# Side-chain replacements in a minibinder against barnase inhibitor

The target was barnase inhibitor from Thauera.

Target sequence: MIPSPSDSPLDVRVELADCTDKAGLLRRFAEAFRFPDWFGHNWDALADCLTDLSWLPAPAYRVVLCNSSTLRTTHPDVLATTFDILDDTTRCWAEAGIAFSVEVMEDDAPSASARPPHDAPR

Starting binder sequence: QIYEIFRERRFRERRRLVEEYLYENGLEYDFDMLQDIYDFIYYYRRYLRRYPEARDYVVERFREYLRQ

The predicted pose of the binder on its target:
């Protein structure tokens, strides 16, 4: 049984709800990407791991940063550095012919309790 | 010597070079201080991509930083 080459990209969700600082951010990246135990919890190690990902081989990567508003408020420079690293990572993978995309999702409201203001069925 | 730390492309090899340098120069750092050293390296590696002529400046800045 051989995996199909048309399999969808690997989706990675980085949950940043209640994340307030650099240490929290790095831990959440390590958890979401399952970084190896040698991960150093610093910017240099983050950049290296994100351009390696040999433990998560995929035809493409789709990263979603969820609920970054607290971190943006408490340490906007930490979030800015994170995006700089992600931009470099995207460029690095593109040179290898692999898509690495990053999306930001700013709303983590519970879906059951956050009904739209309209009830119109479609 | 120091510049080789900034040239290395993989974190684990860079970590090895940093630890050798610290040991050979009698410098001791705890785990948290080591993470700050690697952040310094990340920042200046990025800087050197934009300004490769600043090699000697970065080497001297790193040497000074480690002596705090």
């Amino acid at each position: 049984m051989i995996p199909s080459p048309s399999d969808s990209p690997l989706d990675v969700r980085v949950e940043l709800a209640d994340c307030t600082d650099k240490a929290g951010l790095l831990r959440r990246f390590a958890e979401a990407f399952r970084f190896p135990d040698w991960f150093g919890h610093n910017w240099d190690a983050l950049a290296d791991c994100l351009t390696d990902l040999s433990w998560l081989p995929a035809p493409a990567y789709r990263v979603v940063l969820c609920n970054s508003s607290t971190l943006r408020t408490t340490h906007p420079d930490v979030l800015a550095t994170t995006f700089d690293i992600l931009d470099d990572t995207t460029r690095c993978w593109a040179e290898a012919g692999i898509a690495f995309s990053v999306e930001v999702m700013e709303d983590d409201a519970p879906s059951a309790s956050a009904r739209p203001p309209h009830d119109a069925p479609r | 010597q120091i510049y080789e730390i900034f040239r290395e492309r993989r974190f684990r090899e860079r970590r090895r070079l940093v630890e050798e340098y610290l040991y050979e120069n009698g410098l001791e750092y705890d785990f948290d201080m080591l993470q700050d050293i690697y952040d310094f390296i990340y920042y200046y590696r990025r800087y050197l991509r934009r300004y490769p002529e600043a090699r000697d400046y970065v080497v001297e800045r790193f040497r000074e930083y480690l002596r705090q």

All structures and binding outcomes described here were predicted by computation, with no experimental measurements behind them.

1. The first variant, R12F+R45Y+R46K, was made from the starting binder, which served as the initial reference. R12 in helix 2 had rested against target W38, while in helix 3, R45 had formed a salt bridge with target D44, and R46 with target D84 and D88. Predicted affinity was far lower. The variant could not be placed reliably on the target, so its contacts were unknown. Removing positive charge opposite an acidic surface was a plausible cause, though no single replacement could be blamed.

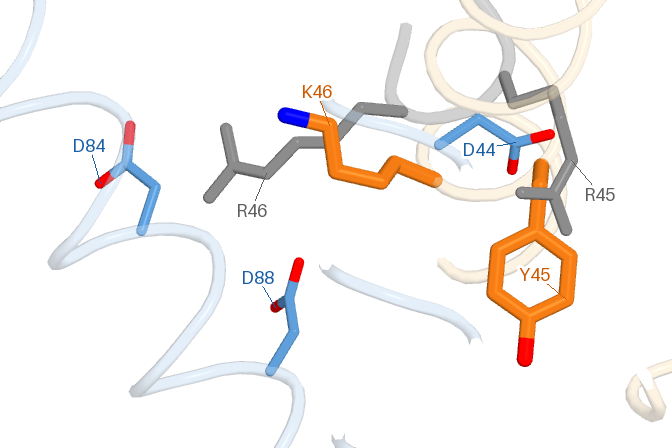
Binder replacements R46K and R45Y near target D44, D84 and D88, with old side chains in gray, new ones in orange and target residues in blue. Throughout, dashed lines are the polar contacts of just the one model drawn; only those that persist from model to model count as bonds in the text.

2. Y43F removed the hydroxyl from a helix 3 tyrosine that had made no consistent contact with the target. The replacement was predicted to boost binding greatly, and this variant became the reference. F43 settled against target W43 and T81, although binder R46 lost its salt bridge to target D84. The less polar ring probably suited this patch because it could be buried without stripping water from a hydroxyl.

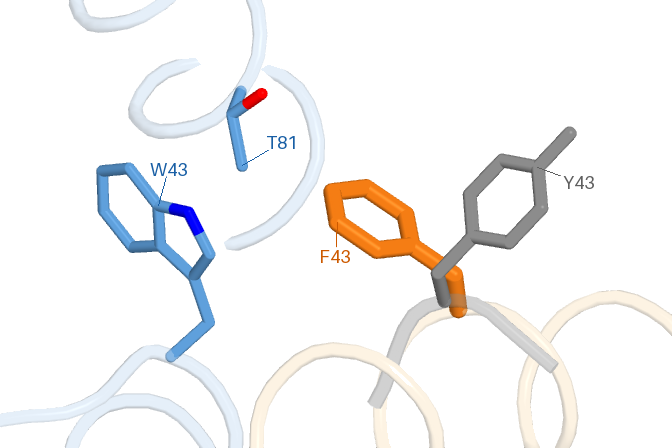
Binder replacement Y43F with target W43 and T81.

3. F11R replaced a helix 2 phenylalanine that had nestled among target W38, G40, N42, D44, A45 and D48, its backbone hydrogen-bonded to D48. Predicted affinity fell steeply. R11 formed a salt bridge with target D48 but packed only against A45 and D48, and binder R10 and R12 lost contacts as well. The new charge pair apparently could not make up for the broad fit of an aromatic ring.

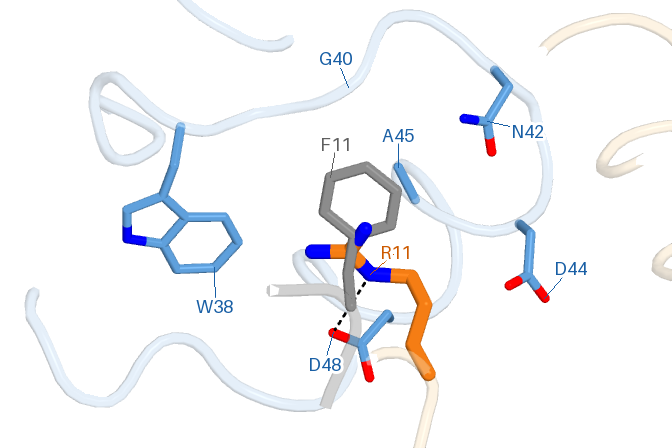
Binder replacement F11R among target W38, G40, N42, D44, A45 and D48.

4. R14H changed the helix 2 arginine that had formed a salt bridge with target D44. The variant had much lower predicted affinity than the reference, and no dependable model of the complex emerged. Histidine is shorter and mostly uncharged at neutral pH, so it probably could not maintain the pairing.

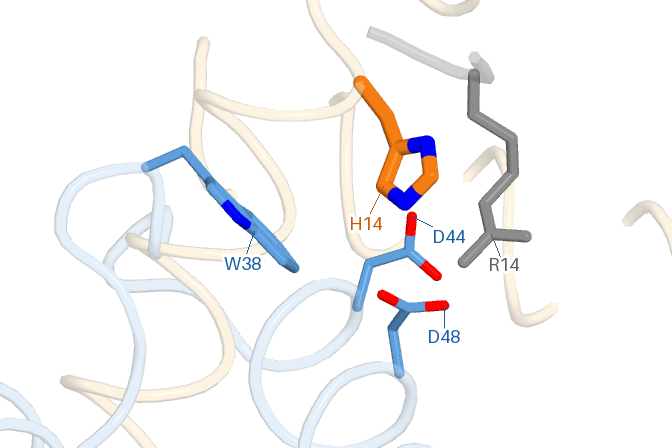
Binder replacement R14H, overlaid on the reference pose, with target W38, D44 and D48.

5. R15F altered a helix 2 arginine that had only grazed target W38 in the reference. It was predicted to diminish binding. F15 found no lasting contact, and the hydrogen bond from binder R10 to target T51 disappeared. A nearby tryptophan was seemingly not enough to give the new ring a partner, perhaps because phenylalanine lacks arginine's flexible reach.

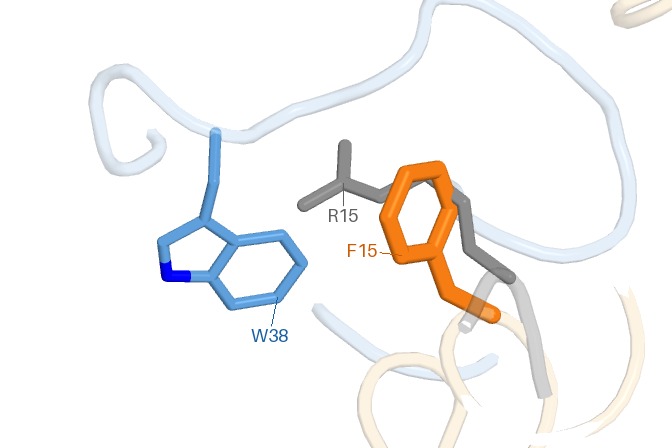
Binder replacement R15F beside target W38.

6. Q35R replaced a helix 3 glutamine that had hydrogen-bonded to target N42. Predicted affinity was essentially unchanged, and the reference was kept. R35 lay against target N42 but brought its positive charge close to target K22. The packing may have roughly offset that repulsion and the missing hydrogen bond.

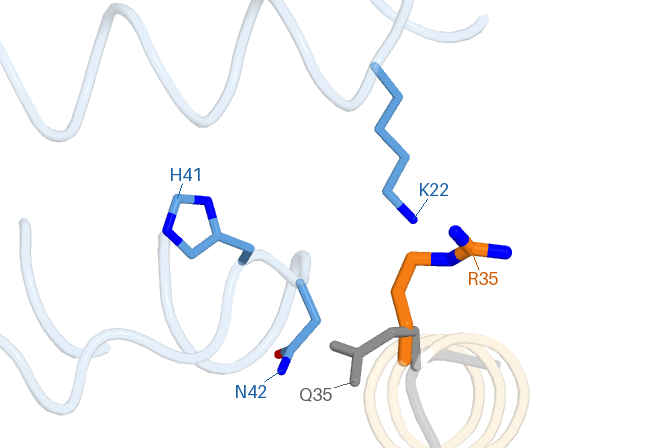
Binder replacement Q35R with target K22, H41 and N42.

7. R10D reversed the charge of a loop residue that had made a salt bridge with target D48 and a hydrogen bond with target T51. A large drop in predicted affinity followed. D10 had no stable contact, and binder F11 lost its packing against target N42 and its backbone hydrogen bond to D48, although binder R46 regained its bridge to target D84. A short acid likely fitted poorly beside target D48 and unsettled the neighboring phenylalanine.

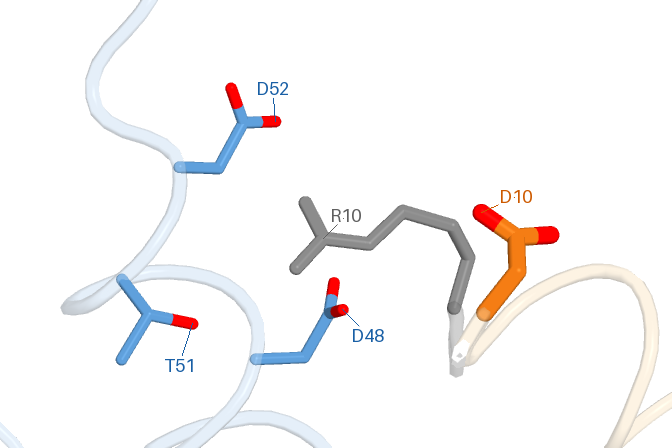
Binder replacement R10D near target D48, T51 and D52.

8. R10H put histidine at the same loop position, in place of the arginine that had engaged target D48 and T51. Binding was predicted to be much weaker. H10 merely brushed target D48. Since a largely neutral residue also fared badly, the loss of arginine's reach and positive charge seemed costly even without added repulsion.

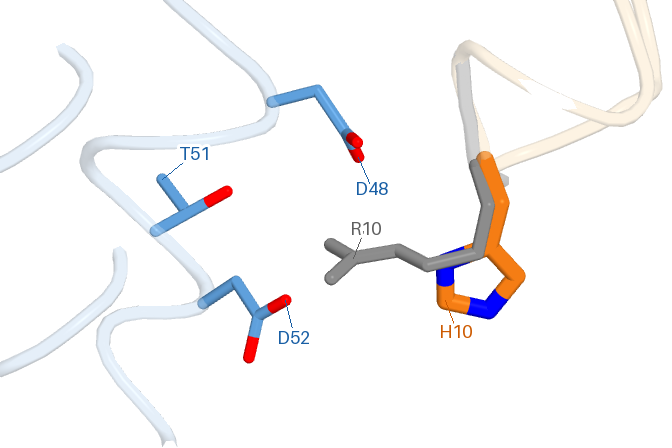
Binder replacement R10H near target D48, T51 and D52.

9. R9H+R14Y+R49Y exchanged arginines in the loop, helix 2 and helix 3, respectively. R9 had lightly touched target D48, whereas R14 had formed a salt bridge with target D44, and R49 with target D88. Together the replacements sharply lowered predicted affinity, leaving the bound arrangement uncertain. Lost charge pairing was a reasonable explanation, consistent with R14H, but the individual effects could not be separated.

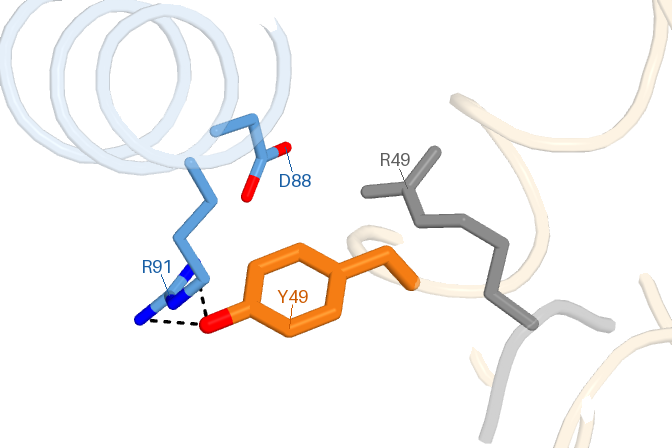
Binder replacement R49Y with target D88 and R91.

10. F11L+R14K+Y38W kept the broad chemical class of each residue. In helix 2, F11 had covered the patch around target G40 and A45, and R14 had paired with target D44; in helix 3, binder Y38 had leaned on target N42. Predicted affinity was far below that of the reference, and the model gave no trustworthy contacts. Shape and length may have mattered beyond hydrophobicity or charge at one or more of these positions.

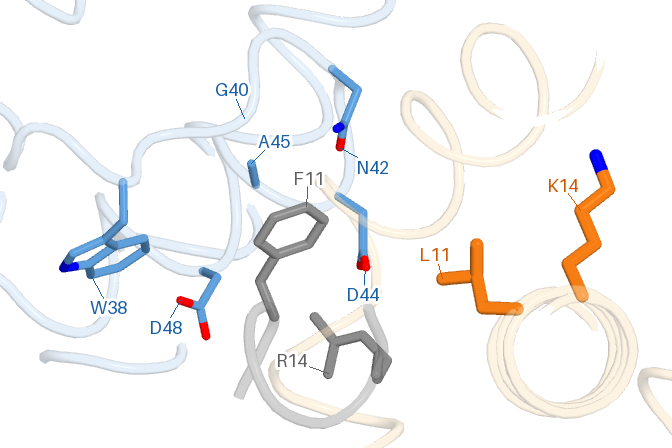
Binder replacements F11L and R14K, overlaid on the reference pose, with target W38, G40, N42, D44, A45 and D48.

11. F11M+Y42L+R46Y changed the same broadly packed phenylalanine along with two helix 3 residues. Y42 had lain against target W43, D44, A47 and I85, and R46 had touched target D84 while forming a salt bridge with D88. The combination was predicted to diminish binding severely, and its position on the target was unresolved. The loss of flat rings at positions 11 and 42, of the charge at 46, or of both could have been responsible.

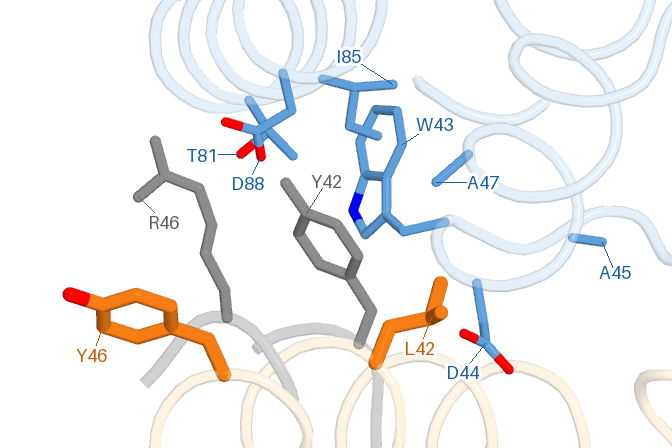
Binder replacements Y42L and R46Y, overlaid on the reference pose, with target W43, D44, A45, A47, T81, I85 and D88.

12. R10E substituted glutamate for the loop arginine that had bonded to target D48 and T51. Predicted affinity was lower than the reference's. E10 made only glancing contact with target D48, and binder F11 lost its backbone hydrogen bond to that residue. The missing arginine interactions were again the likely cause, though the contacts did not explain why glutamate cost less than histidine.

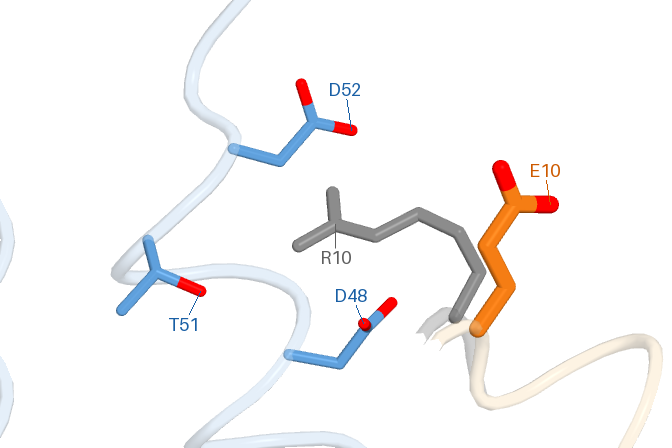
Binder replacement R10E near target D48, T51 and D52.

13. D39A shortened a helix 3 aspartate that had formed a salt bridge with target K22, packed against target W43 and hydrogen-bonded to that tryptophan's backbone. Predicted affinity dropped a long way, and no reliable complex was obtained. Alanine can make neither polar interaction, which suggested that the carboxylate helped to hold helix 3 in position.

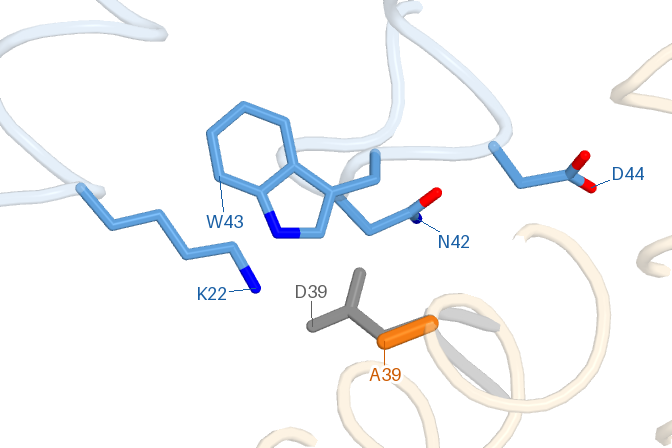
Binder replacement D39A, overlaid on the reference pose, with target K22, N42, W43 and D44.

14. I41H placed a polar ring in helix 3, where isoleucine had made only marginal contact with target D44. The result was a much lower predicted affinity, with no well-defined binding mode. So faint a contact did not explain the loss. Isoleucine may instead have supported the binder's own fold.

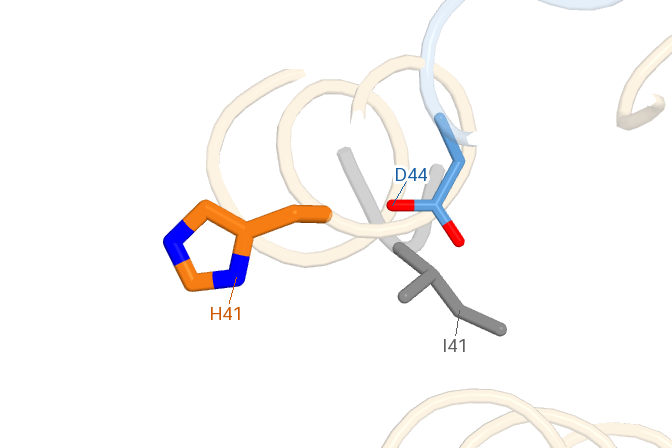
Binder replacement I41H, overlaid on the reference pose, with target D44.

15. F11Y added a hydroxyl to the helix 2 ring that had sat among target W38, G40, N42, D44, A45 and D48. Predicted affinity was higher, and the variant, which also carried Y43F, became the reference. Y11 hydrogen-bonded to target N42 while keeping the other packing contacts and the backbone bond to D48. Binder D39 also came to rest against target N42. Unlike arginine, tyrosine apparently preserved the aromatic fit while adding a polar interaction.

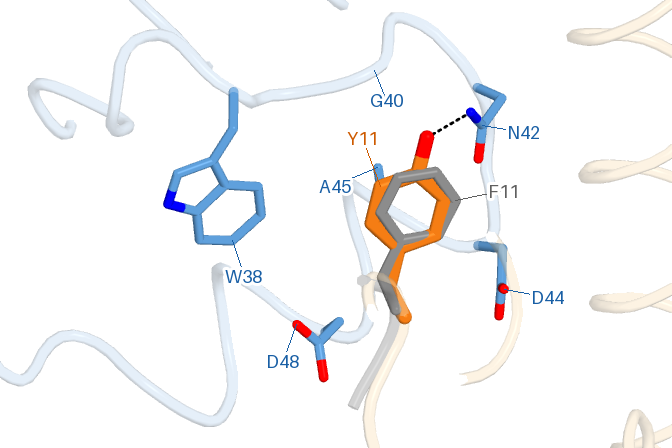
Binder replacement F11Y among target W38, G40, N42, D44, A45 and D48.

16. E4R+Y11F+Y38G reversed a charge in helix 1, restored phenylalanine in helix 2 and removed a side chain from helix 3. E4 had made no persistent target contact, Y11 had occupied its patch with a hydrogen bond to target N42, and binder Y38 had packed against the same asparagine. The set was predicted to boost binding and became the reference. R4 had no regular contact either, F11 kept the tyrosine's contacts except the bond to N42, and G38 only skimmed target N42 and D44. Binder F31 gained packing against target H41, while binder Q35 and D39 lost contacts with N42. Removing bulk may have let helix 3 settle toward target H41, and R4 may have added long-range attraction to the acidic surface, but neither effect was isolated.

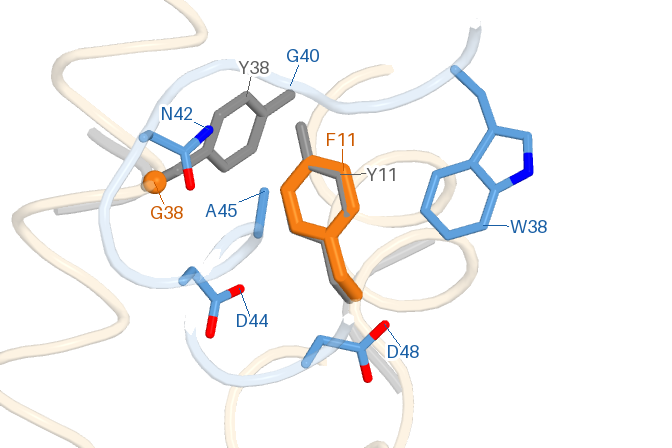
Binder replacements Y11F and Y38G with target W38, G40, N42, D44, A45 and D48.

Variant 16 ranked best overall. It differed from the start by E4R+Y38G+Y43F and had far higher predicted affinity, with a confidently modelled interface.

Final binder sequence: QIYRIFRERRFRERRRLVEEYLYENGLEYDFDMLQDIGDFIYFYRRYLRRYPEARDYVVERFREYLRQ

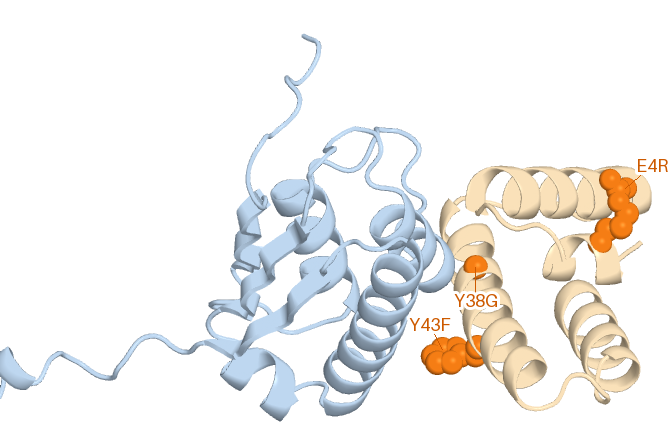
The whole final complex, with the target in pale blue, the binder in pale orange and side chains that differ from the start as orange spheres.

The predictions favored a binder with aromatic contacts flanked by arginines. Position 11 was best served by phenylalanine or tyrosine against target W38, G40, D44, A45 and D48, with tyrosine ahead in the direct comparison. Binder Y42 and F43 both packed against target W43, and phenylalanine was strongly preferred to tyrosine at position 43. Among charged residues, single replacements supported binder R10 opposite target D48 and T51, binder R14 opposite target D44, and the acidic binder D39 opposite target K22 and the W43 backbone. Binder R46 and R49 paired with target D88, although they, like Y42, were changed only in combinations. R4 and G38 likewise found support only as part of a set.

The predictions argued against trading binder R10 or R14 for histidine, placing an acid at position 10, putting arginine at 11 or phenylalanine at 15, and removing the carboxylate at 39. They also favored keeping isoleucine over histidine at binder position 41, even though it scarcely met the target.